# Side-chain changes at the interface of a nanobody and a CHY-type domain

The target is a bacterial CHY-type domain-containing protein.

Target sequence: MKVYGLLVDDKTRCIHYHTDKDIVALKFKCCNKYYPCFECHAACELHEPEVWSKNESDELAVLCGICKKEHTITEYIGTNHCLQCGSRFNERCEDHYHLYFDV

Starting nanobody, numbered sequentially along its chain: EVQLLESGGGEVQPGGSLRLSCAASGFTFSSYFMSWYRQAPGKQREWVSVISTVGKTQYAESVKGRFTISRDNAKNTLYLQMSSLRAEDTAVYYCVRHDNVTVALGERGSFYWGQGTLVTVKP

Folding the sequences together gives this model.
Amino acid sequence: MKVYGLLVDDKTRCIHYHTDKDIVALKFKCCNKYYPCFECHAACELHEPEVWSKNESDELAVLCGICKKEHTITEYIGTNHCLQCGSRFNERCEDHYHLYFDV
Amino acid sequence: EVQLLESGGGEVQPGGSLRLSCAASGFTFSSYFMSWYRQAPGKQREWVSVISTVGKTQYAESVKGRFTISRDNAKNTLYLQMSSLRAEDTAVYYCVRHDNVTVALGERGSFYWGQGTLVTVKP
């Protein structure tokens, strides 16, 4: 599995977001690629991003950068930590859900 | 060997302009994303701007509208045009080659850094 973007480490941190809790990558349905953030997708791709629709919430589209467990959109929105390794996610990402998901 | 050589730094008054250059050698320049970083005294390095292989650009919010990144692939040169300079722009500016556009799980990438050029905006 590959993660795309302007990465600064192997824990899915990028030049835009790289605090200790910035450990999530998001799959973009328009290209089926994981990126750490919206800005990374915009930097690397020529097409516009597509937002996951409400009826796609069971799709695996969220990757924990620590243990590499994939989560469904429903699982991610419903928690603040990885369901496999327990690593805490950045709670401030909730302010940006609308860039990725129609929830 | 990868070499990145910055130039164009110096002293300037607030509101002034400078153009930084980075001469690149030892690799296929056109195949890499290039960026500028800066480090003010006593602070962490911070990202300033990035340009893709096809010329798409992004900027840190603190410099958006004042700085312009560009590249000349025929000359293997990266540029940063800085205008409306402020005291907080005082820093050593680094040219950076990204090796981390794609990371397979369990792999590590690295950045290649130039030596830096000092920009001082006098109070």
């Amino acid at each position: 599995m590959k993660v795309y973007g302007l990465l600064v480490d192997d824990k899915t941190r990028c030049i835009h977001y790289h605090t200790d809790k910035d450990i999530v990558a998001l799959k973009f349905k328009c290209c089926n690629k994981y990126y750490p953030c919206f800005e990374c997708h915009a930097a690397c791709e020529l097409h516009e991003p597509e937002v996951w629709s409400k009826n796609e919430s069971d799709e695996l589209a969220v990757l924990c950068g620590i243990c590499k467990k994939e989560h469904t959109i429903t699982e991610y929105i419903g928690t603040n930590h990885c369901l496999q390794c327990g690593s805490r996610f950045n709670e401030r990402c909730e302010d940006h859900y609308h860039l990725y998901f129609d929830v | 060997e990868v070499q990145l050589l910055e130039s164009g730094g110096g002293e300037v008054q607030p509101g002034g302009s400078l153009r930084l250059s980075c001469a690149a050698s030892g690799f296929t320049f056109s195949s890499y994303f290039m960026s500028w970083y800066r480090q003010a005294p006593g602070k962490q390095r911070e990202w300033v701007s990035v340009i893709s292989t096809v010329g798409k650009t992004q900027y840190a919010e603190s410099v958006k509208g004042r700085f312009t990144i560009s590249r000349d692939n025929a000359k293997n040169t990266l540029y940063l045009q800085m205008s409306s300079l402020r005291a907080e722009d005082t820093a050593v500016y680094y040219c950076v080659r990204h090796d981390n556009v794609t990371v397979a799980l369990g792999e590590r990438g690295s950045f290649y850094w130039g030596q830096g050029t000092l920009v001082t905006v006098k109070p």

All structures and binding effects described here come from computational prediction, and none has been measured.

## CDR2 and the early part of CDR3

The first mutant carries Q58->I in the binder's CDR2. Q58 hydrogen-bonds to target H16 and to the backbone of target E39, and rests against target A43. Predicted affinity decreases, and the starting design remains the incumbent, the best design so far. The mutant has no reliable bound pose, but an isoleucine side chain cannot form hydrogen bonds, so the loss of the amide is a likely cause.

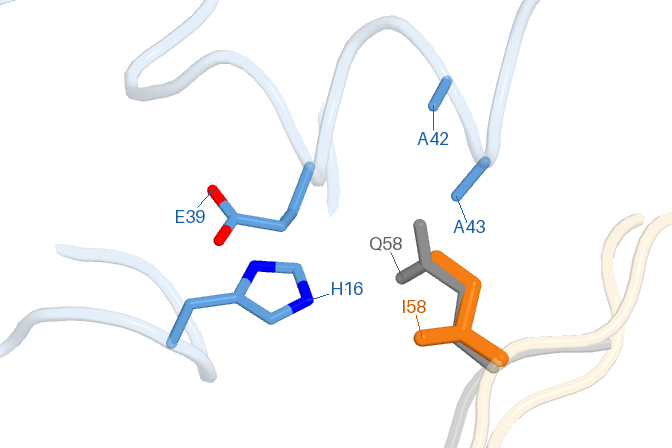
Q58->I is shown with the old side chain in gray, the new one in orange, and target H16, E39, A42 and A43 in blue. The close-ups each come from a single predicted structure, whose polar contacts are dashed; the text counts only contacts that most of the models share.

The edit K56->Y replaces a CDR2 lysine that hydrogen-bonds to the backbone of target A42 and E45. It is predicted to weaken binding and is dropped. The tyrosine's contacts are uncertain. Backbone carbonyls near the end of a helix are good partners for a lysine's charged tip, which a stiff, neutral ring probably cannot imitate.

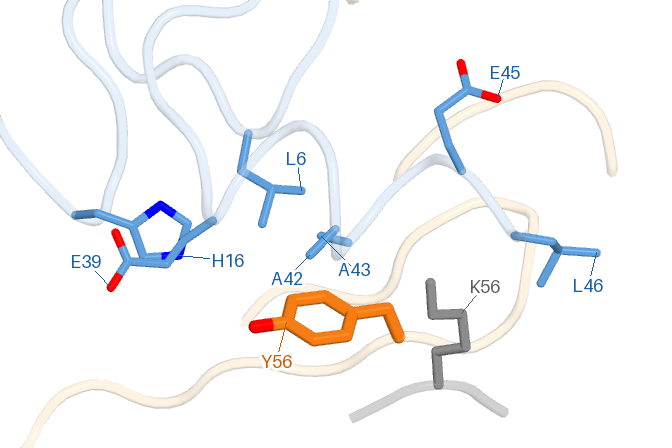
K56->Y is shown with nearby target residues, including A42, A43, E45 and L46.

Next comes V50->M + V101->T. Binder V50, in CDR2, lies against target L6, while V101, in CDR3, shares a backbone hydrogen bond with target G5. Predicted affinity is lower than the incumbent's, and no dependable pose emerges. Methionine may crowd L6, or threonine may bring a hydroxyl into nonpolar surroundings, but the effects cannot be separated.

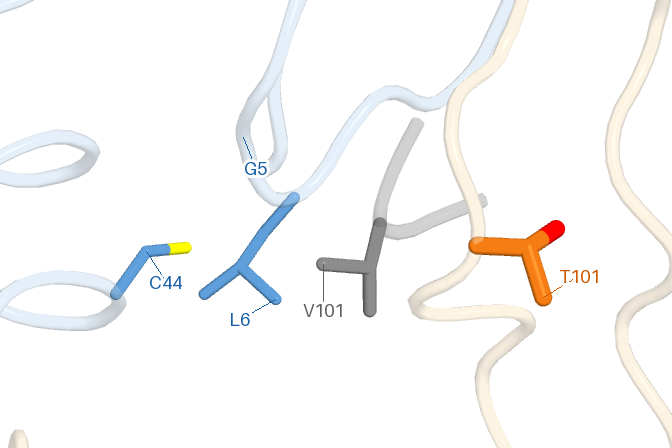
V101->T is shown by target G5, L6 and C44, with the mutant laid onto the earlier design's pose.

Q58->N keeps the amide that binder Q58 presents to target H16 and E39, but shortens the side chain by one carbon. The edit is predicted to impair binding, so glutamine stays. The mutant cannot be placed with confidence. Since isoleucine and asparagine both fall short, the position probably needs glutamine's reach as well as its polarity.

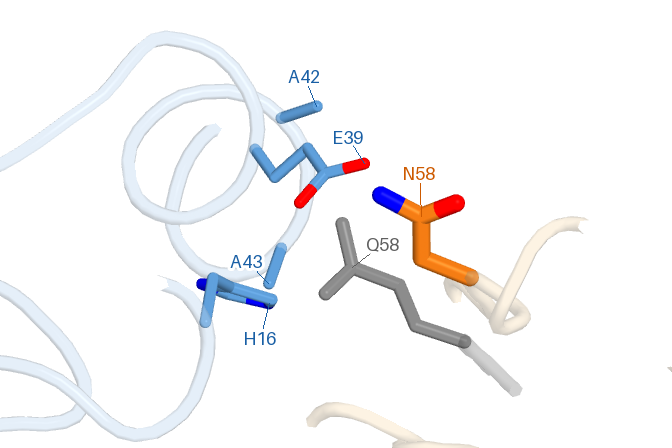
Q58->N appears beside target H16, E39, A42 and A43.

## The middle of CDR3

A104->E puts an acidic side chain in place of a binder alanine that only grazes target M1. Predicted affinity increases greatly, and this mutant becomes the incumbent. E104 lies against target K2, and further along the loop binder R108 gains contact with target D9. A longer, negative side chain plausibly suits the neighboring lysine through both added surface and charge attraction, although no salt bridge is modelled between them.

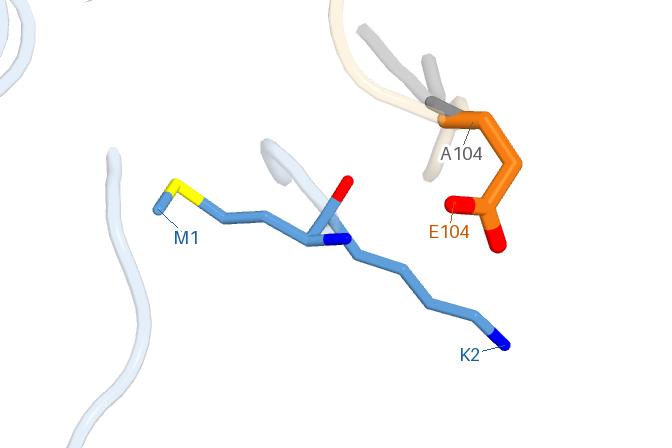
A104->E is drawn with target M1 and K2.

On this new background, G106->R changes a binder glycine that makes only glancing contact with target D10 and K68. Predicted affinity is far lower, and the edit is discarded. No trustworthy pose shows why. Arginine might be attracted to D10, but it could also repel K68, crowd the site or disfavor a loop shape that glycine allows.

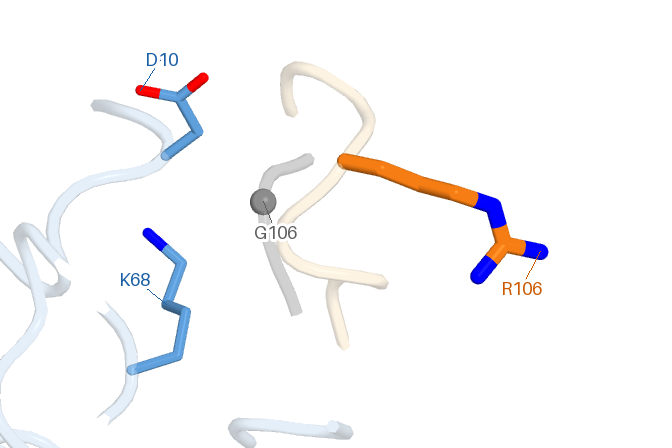
G106->R is drawn with target D10 and K68.

The mutant K56->R + E104->M alters both the binder lysine bonded to the backbone of target A42 and E45 and the new glutamate beside target K2. The pair is predicted to weaken binding sharply, so K56 and E104 remain. The bound arrangement is unresolved. Arginine keeps the positive charge but changes the hydrogen-bond geometry, while methionine removes the negative charge near K2. Either could account for the loss.

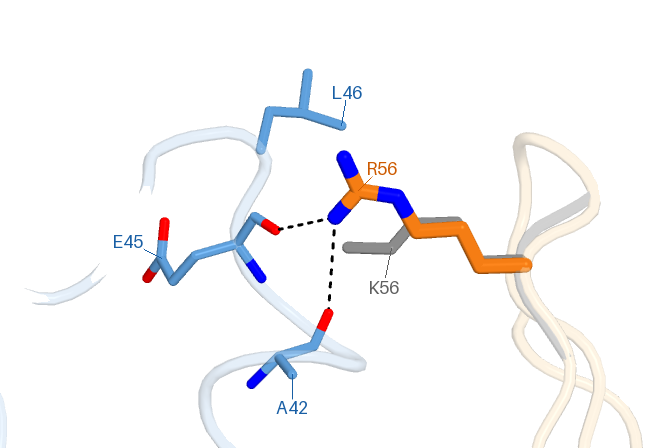
K56->R is shown near target A42, E45 and L46.

## The patch around target L6

H98->Y enlarges a CDR3 ring that sits against target L6. Predicted affinity decreases, and histidine is retained. The tyrosine still touches L6 and also reaches target I15, so the contacts alone do not explain the result. Touching more of the target does not necessarily mean fitting it better.

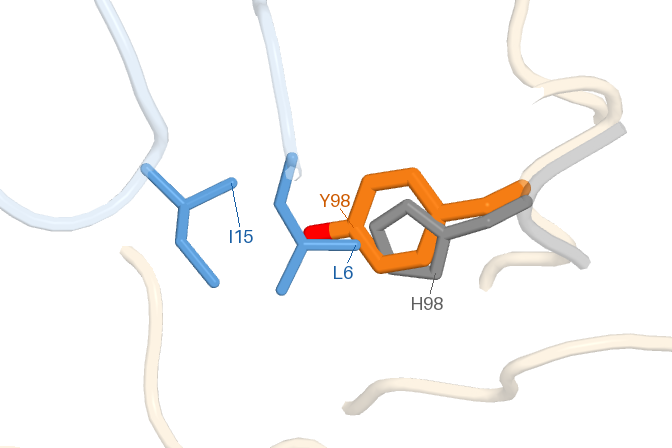
H98->Y appears with target L6 and I15.

V50->G removes the side chain of a binder valine that, in the incumbent, meets target L6 and I15. Predicted affinity is much lower, and the model gives no reliable placement. Glycine probably leaves a gap against these nonpolar residues, and its flexibility may also loosen the start of CDR2.

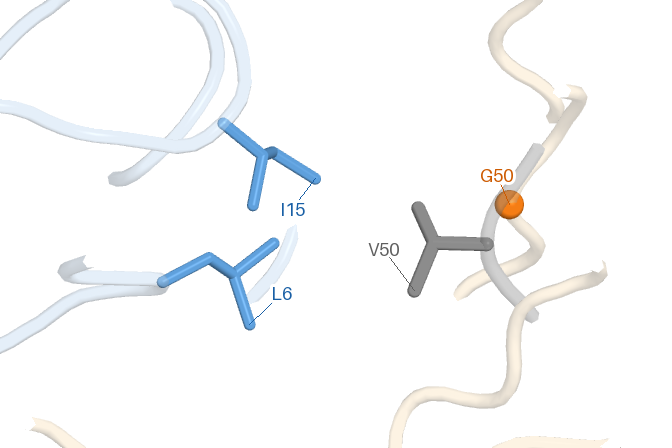
V50->G appears with target L6 and I15.

V50->W takes the same binder valine, next to target L6 and I15, to the opposite extreme of size. This edit is predicted to impair binding severely, again without a dependable pose, and V50 stays. The large indole ring probably has too little room. Together, the glycine and tryptophan mutants suggest a space that needs filling by a compact hydrophobic group.

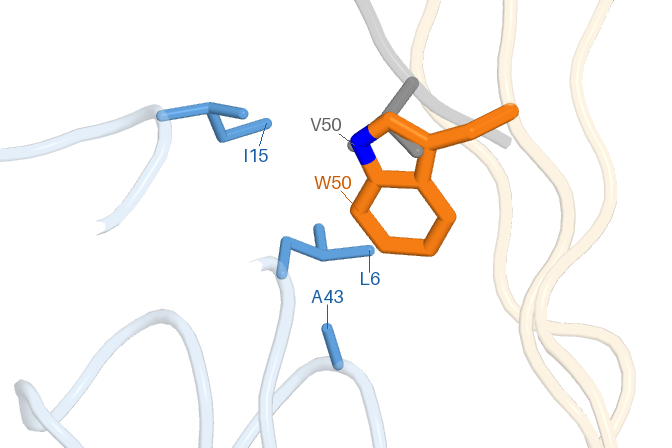
V50->W is drawn with target L6, I15 and A43.

V101->M + F111->I changes two CDR3 residues. V101 bonds through its backbone to target G5, and F111 leans on target V8. Predicted affinity decreases steeply, and neither edit is kept. M101 preserves the backbone bond and adds contact with target L6, but I111 has no lasting contact with the target, and binder R108 loses touch with target D9. The losses around V8 and D9 may outweigh the new contact, or methionine may itself fit poorly.

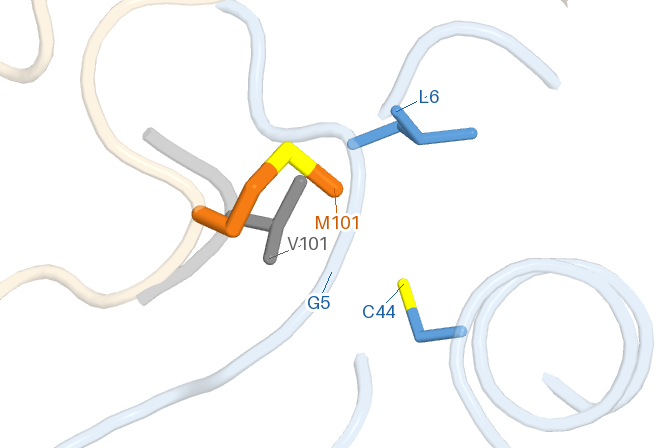
V101->M is shown beside target G5, L6 and C44.

## The target's N-terminus and helix

L105->V shortens a CDR3 leucine that nestles against target M1, L63 and K68 and shares a backbone hydrogen bond with M1. Predicted affinity is higher, and the incumbent now carries both E104 and V105. Valine keeps all of these contacts, while binder T102 gains a hydrogen bond to the backbone of target V3. Beta-branched residues favor an extended backbone, so valine may help CDR3 line up with the target's first strand.

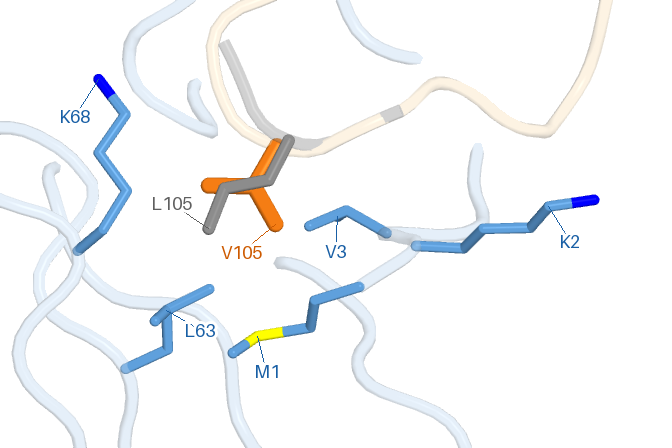
L105->V is shown among target M1, K2, V3, L63 and K68.

In CDR2, S52->W replaces a serine that just brushes A43 in the target's helix. Predicted affinity is far lower than the incumbent's, and the mutant has no well-defined pose. A light contact need not mean that there is spare room, and tryptophan may force CDR2 away from the helix.

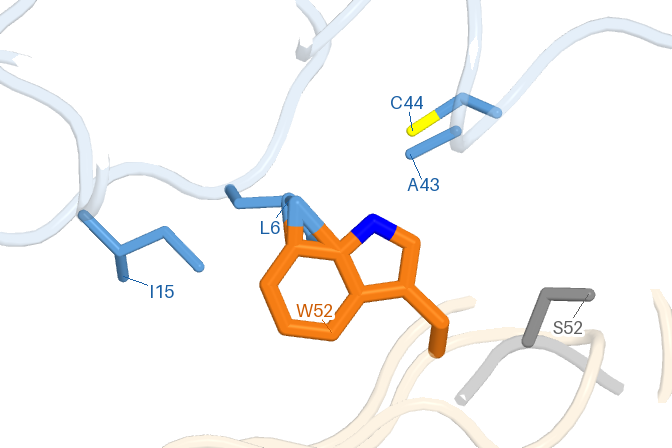
S52->W is drawn with target L6, I15, A43 and C44.

S52->V makes a smaller change to the same binder serine at the edge of target A43. It is predicted to weaken binding greatly, so serine remains. Valine does settle against A43, but binder T102 loses its bond to the backbone of target V3, and binder V105 loses contact with target L63. Added bulk here may shift the nanobody enough to disturb CDR3, a reading that also fits the tryptophan result.

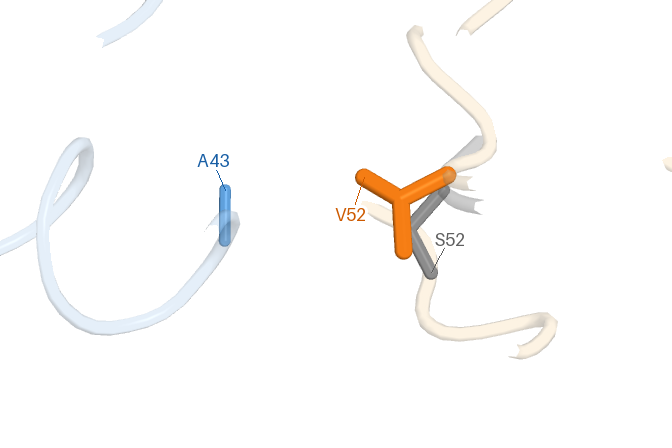
S52->V is drawn next to target A43.

Q58->N is now made in the incumbent carrying E104 and V105, where binder Q58 still bonds to target H16 and the E39 backbone and touches target A43. Predicted affinity decreases sharply, and glutamine is kept. Asparagine hydrogen-bonds to H16 and to the side chain of E39, but it gives up the backbone bond and the A43 contact. The shorter amide thus finds partners, yet apparently cannot hold the helix as glutamine does.

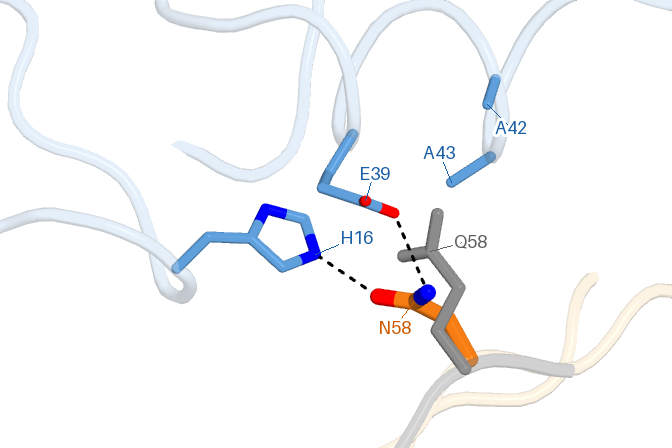
Q58->N is shown with target H16, E39, A42 and A43.

K56->G + R108->Y replaces two basic binder residues. K56 bonds to the backbone of target A42 and E45, and R108 lies along target D9 and D10. Predicted affinity is much lower, and the incumbent stands. No reliable pose is available, and neither edit can be singled out. Each removes a positive charge near acidic target residues, which plausibly reduces electrostatic attraction.

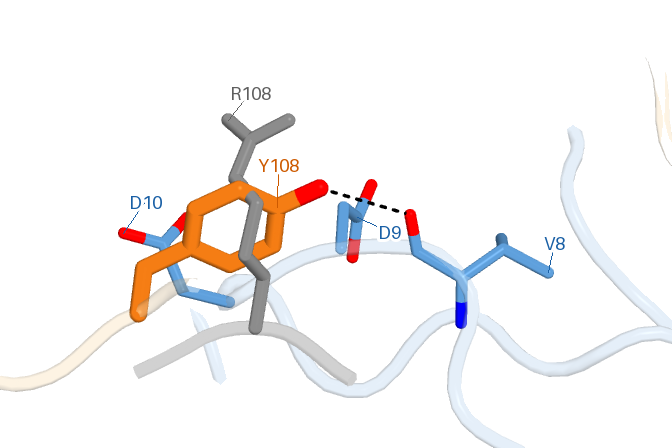
R108->Y appears alongside target V8, D9 and D10.

K56->H + G106->Y puts rings in place of the binder lysine at target A42 and E45 and the binder glycine that skims target D10 and K68. The combination is predicted to impair binding heavily and is set aside. Its contacts cannot be assigned with confidence. Histidine is shorter than lysine and mostly uncharged, and tyrosine may crowd or reshape the loop. Both positions have already proved sensitive to single edits, so both may contribute.

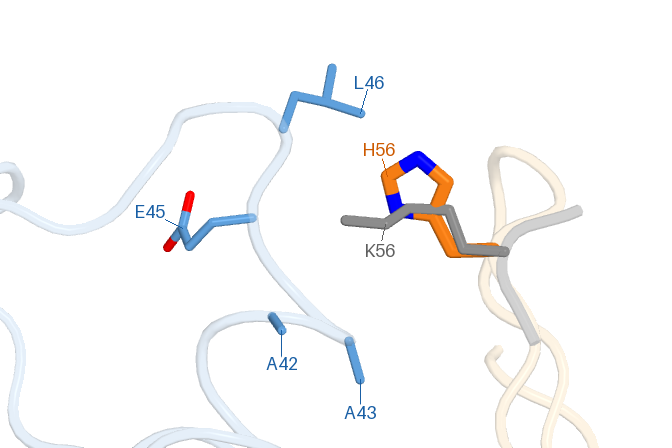
K56->H appears near target A42, A43, E45 and L46.

## CDR3 along the target's first strand and loop

The mutant T102->S + G109->P edits both sides of CDR3. T102 bonds to the backbone of target V3 and rests on target Y4, while G109 scarcely reaches target L7 and D9. The pair is predicted to strengthen binding, and both edits pass into the incumbent.

S102 keeps the Y4 contact without the hydrogen bond, and P109 fits against target L7, V8 and D9. Binder R108 loses its D9 contact but forms a salt bridge with target D10, and binder V50 no longer touches target I15. Proline may add contact surface and stiffen the loop in a shape that suits R108, but neither edit is tested alone, so the gain belongs to the pair.

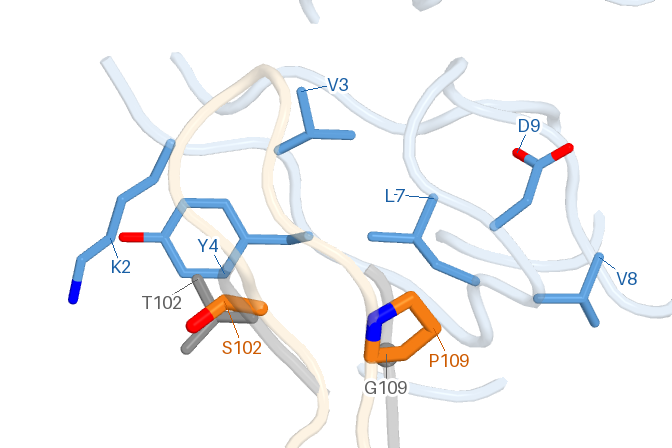
T102->S + G109->P is shown with target K2, V3, Y4, L7, V8 and D9.

V101->W enlarges the binder residue whose backbone pairs with target G5. Predicted affinity decreases greatly, and valine stays. Tryptophan retains the backbone bond and gains contact with target Y4 and C44, so the contacts offer no direct explanation. Accommodating the ring may strain the loop or its neighbors.

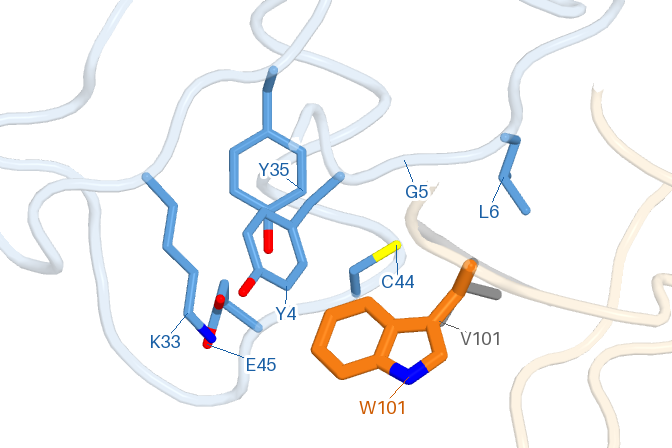
V101->W is shown among target residues that include Y4, G5, L6 and C44.

## The interface as a whole

The best design overall carries T102->S + A104->E + L105->V + G109->P, all in CDR3. Its predicted affinity is far higher than that of the starting nanobody, and its interface is modelled with confidence.

Final sequence: EVQLLESGGGEVQPGGSLRLSCAASGFTFSSYFMSWYRQAPGKQREWVSVISTVGKTQYAESVKGRFTISRDNAKNTLYLQMSSLRAEDTAVYYCVRHDNVSVEVGERPSFYWGQGTLVTVKP

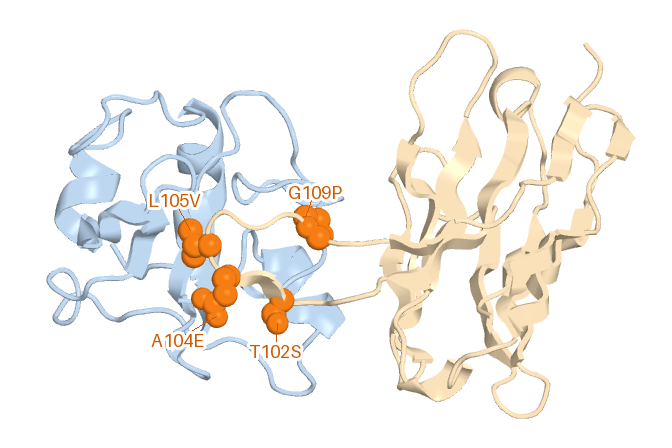
The final complex is shown with the target in pale blue, the binder in pale orange, and the side chains that differ from the start as orange spheres.

The predictions favor a CDR3 that runs along the target's N-terminal segment, with the backbones of binder residues 101, 103 and 105 hydrogen-bonded to target G5, V3 and M1, respectively. Valine suits 101 and 105, and glutamate suits 104, beside target K2. Serine at 102 and proline at 109 are favored together, with binder R108 reaching target D10.

At the target's helix, the favored binder residues are long and polar: lysine at 56 for the backbone of target A42 and E45, and glutamine at 58 for target H16, E39 and A43. The patch around target L6 calls for a compact hydrophobic residue at binder position 50, and for histidine over tyrosine at 98. Binder F33 and W47 also cover this region, although neither is varied.

The predictions argue against adding bulk at binder positions 52 and 106, placing tryptophan at 50 or 101, removing the side chain at 50, shortening Q58 or replacing K56. Additional contacts are not enough on this target, where the predicted gains come from side chains that complement their neighbors while preserving the CDR3 backbone pairing and the polar contacts of CDR2.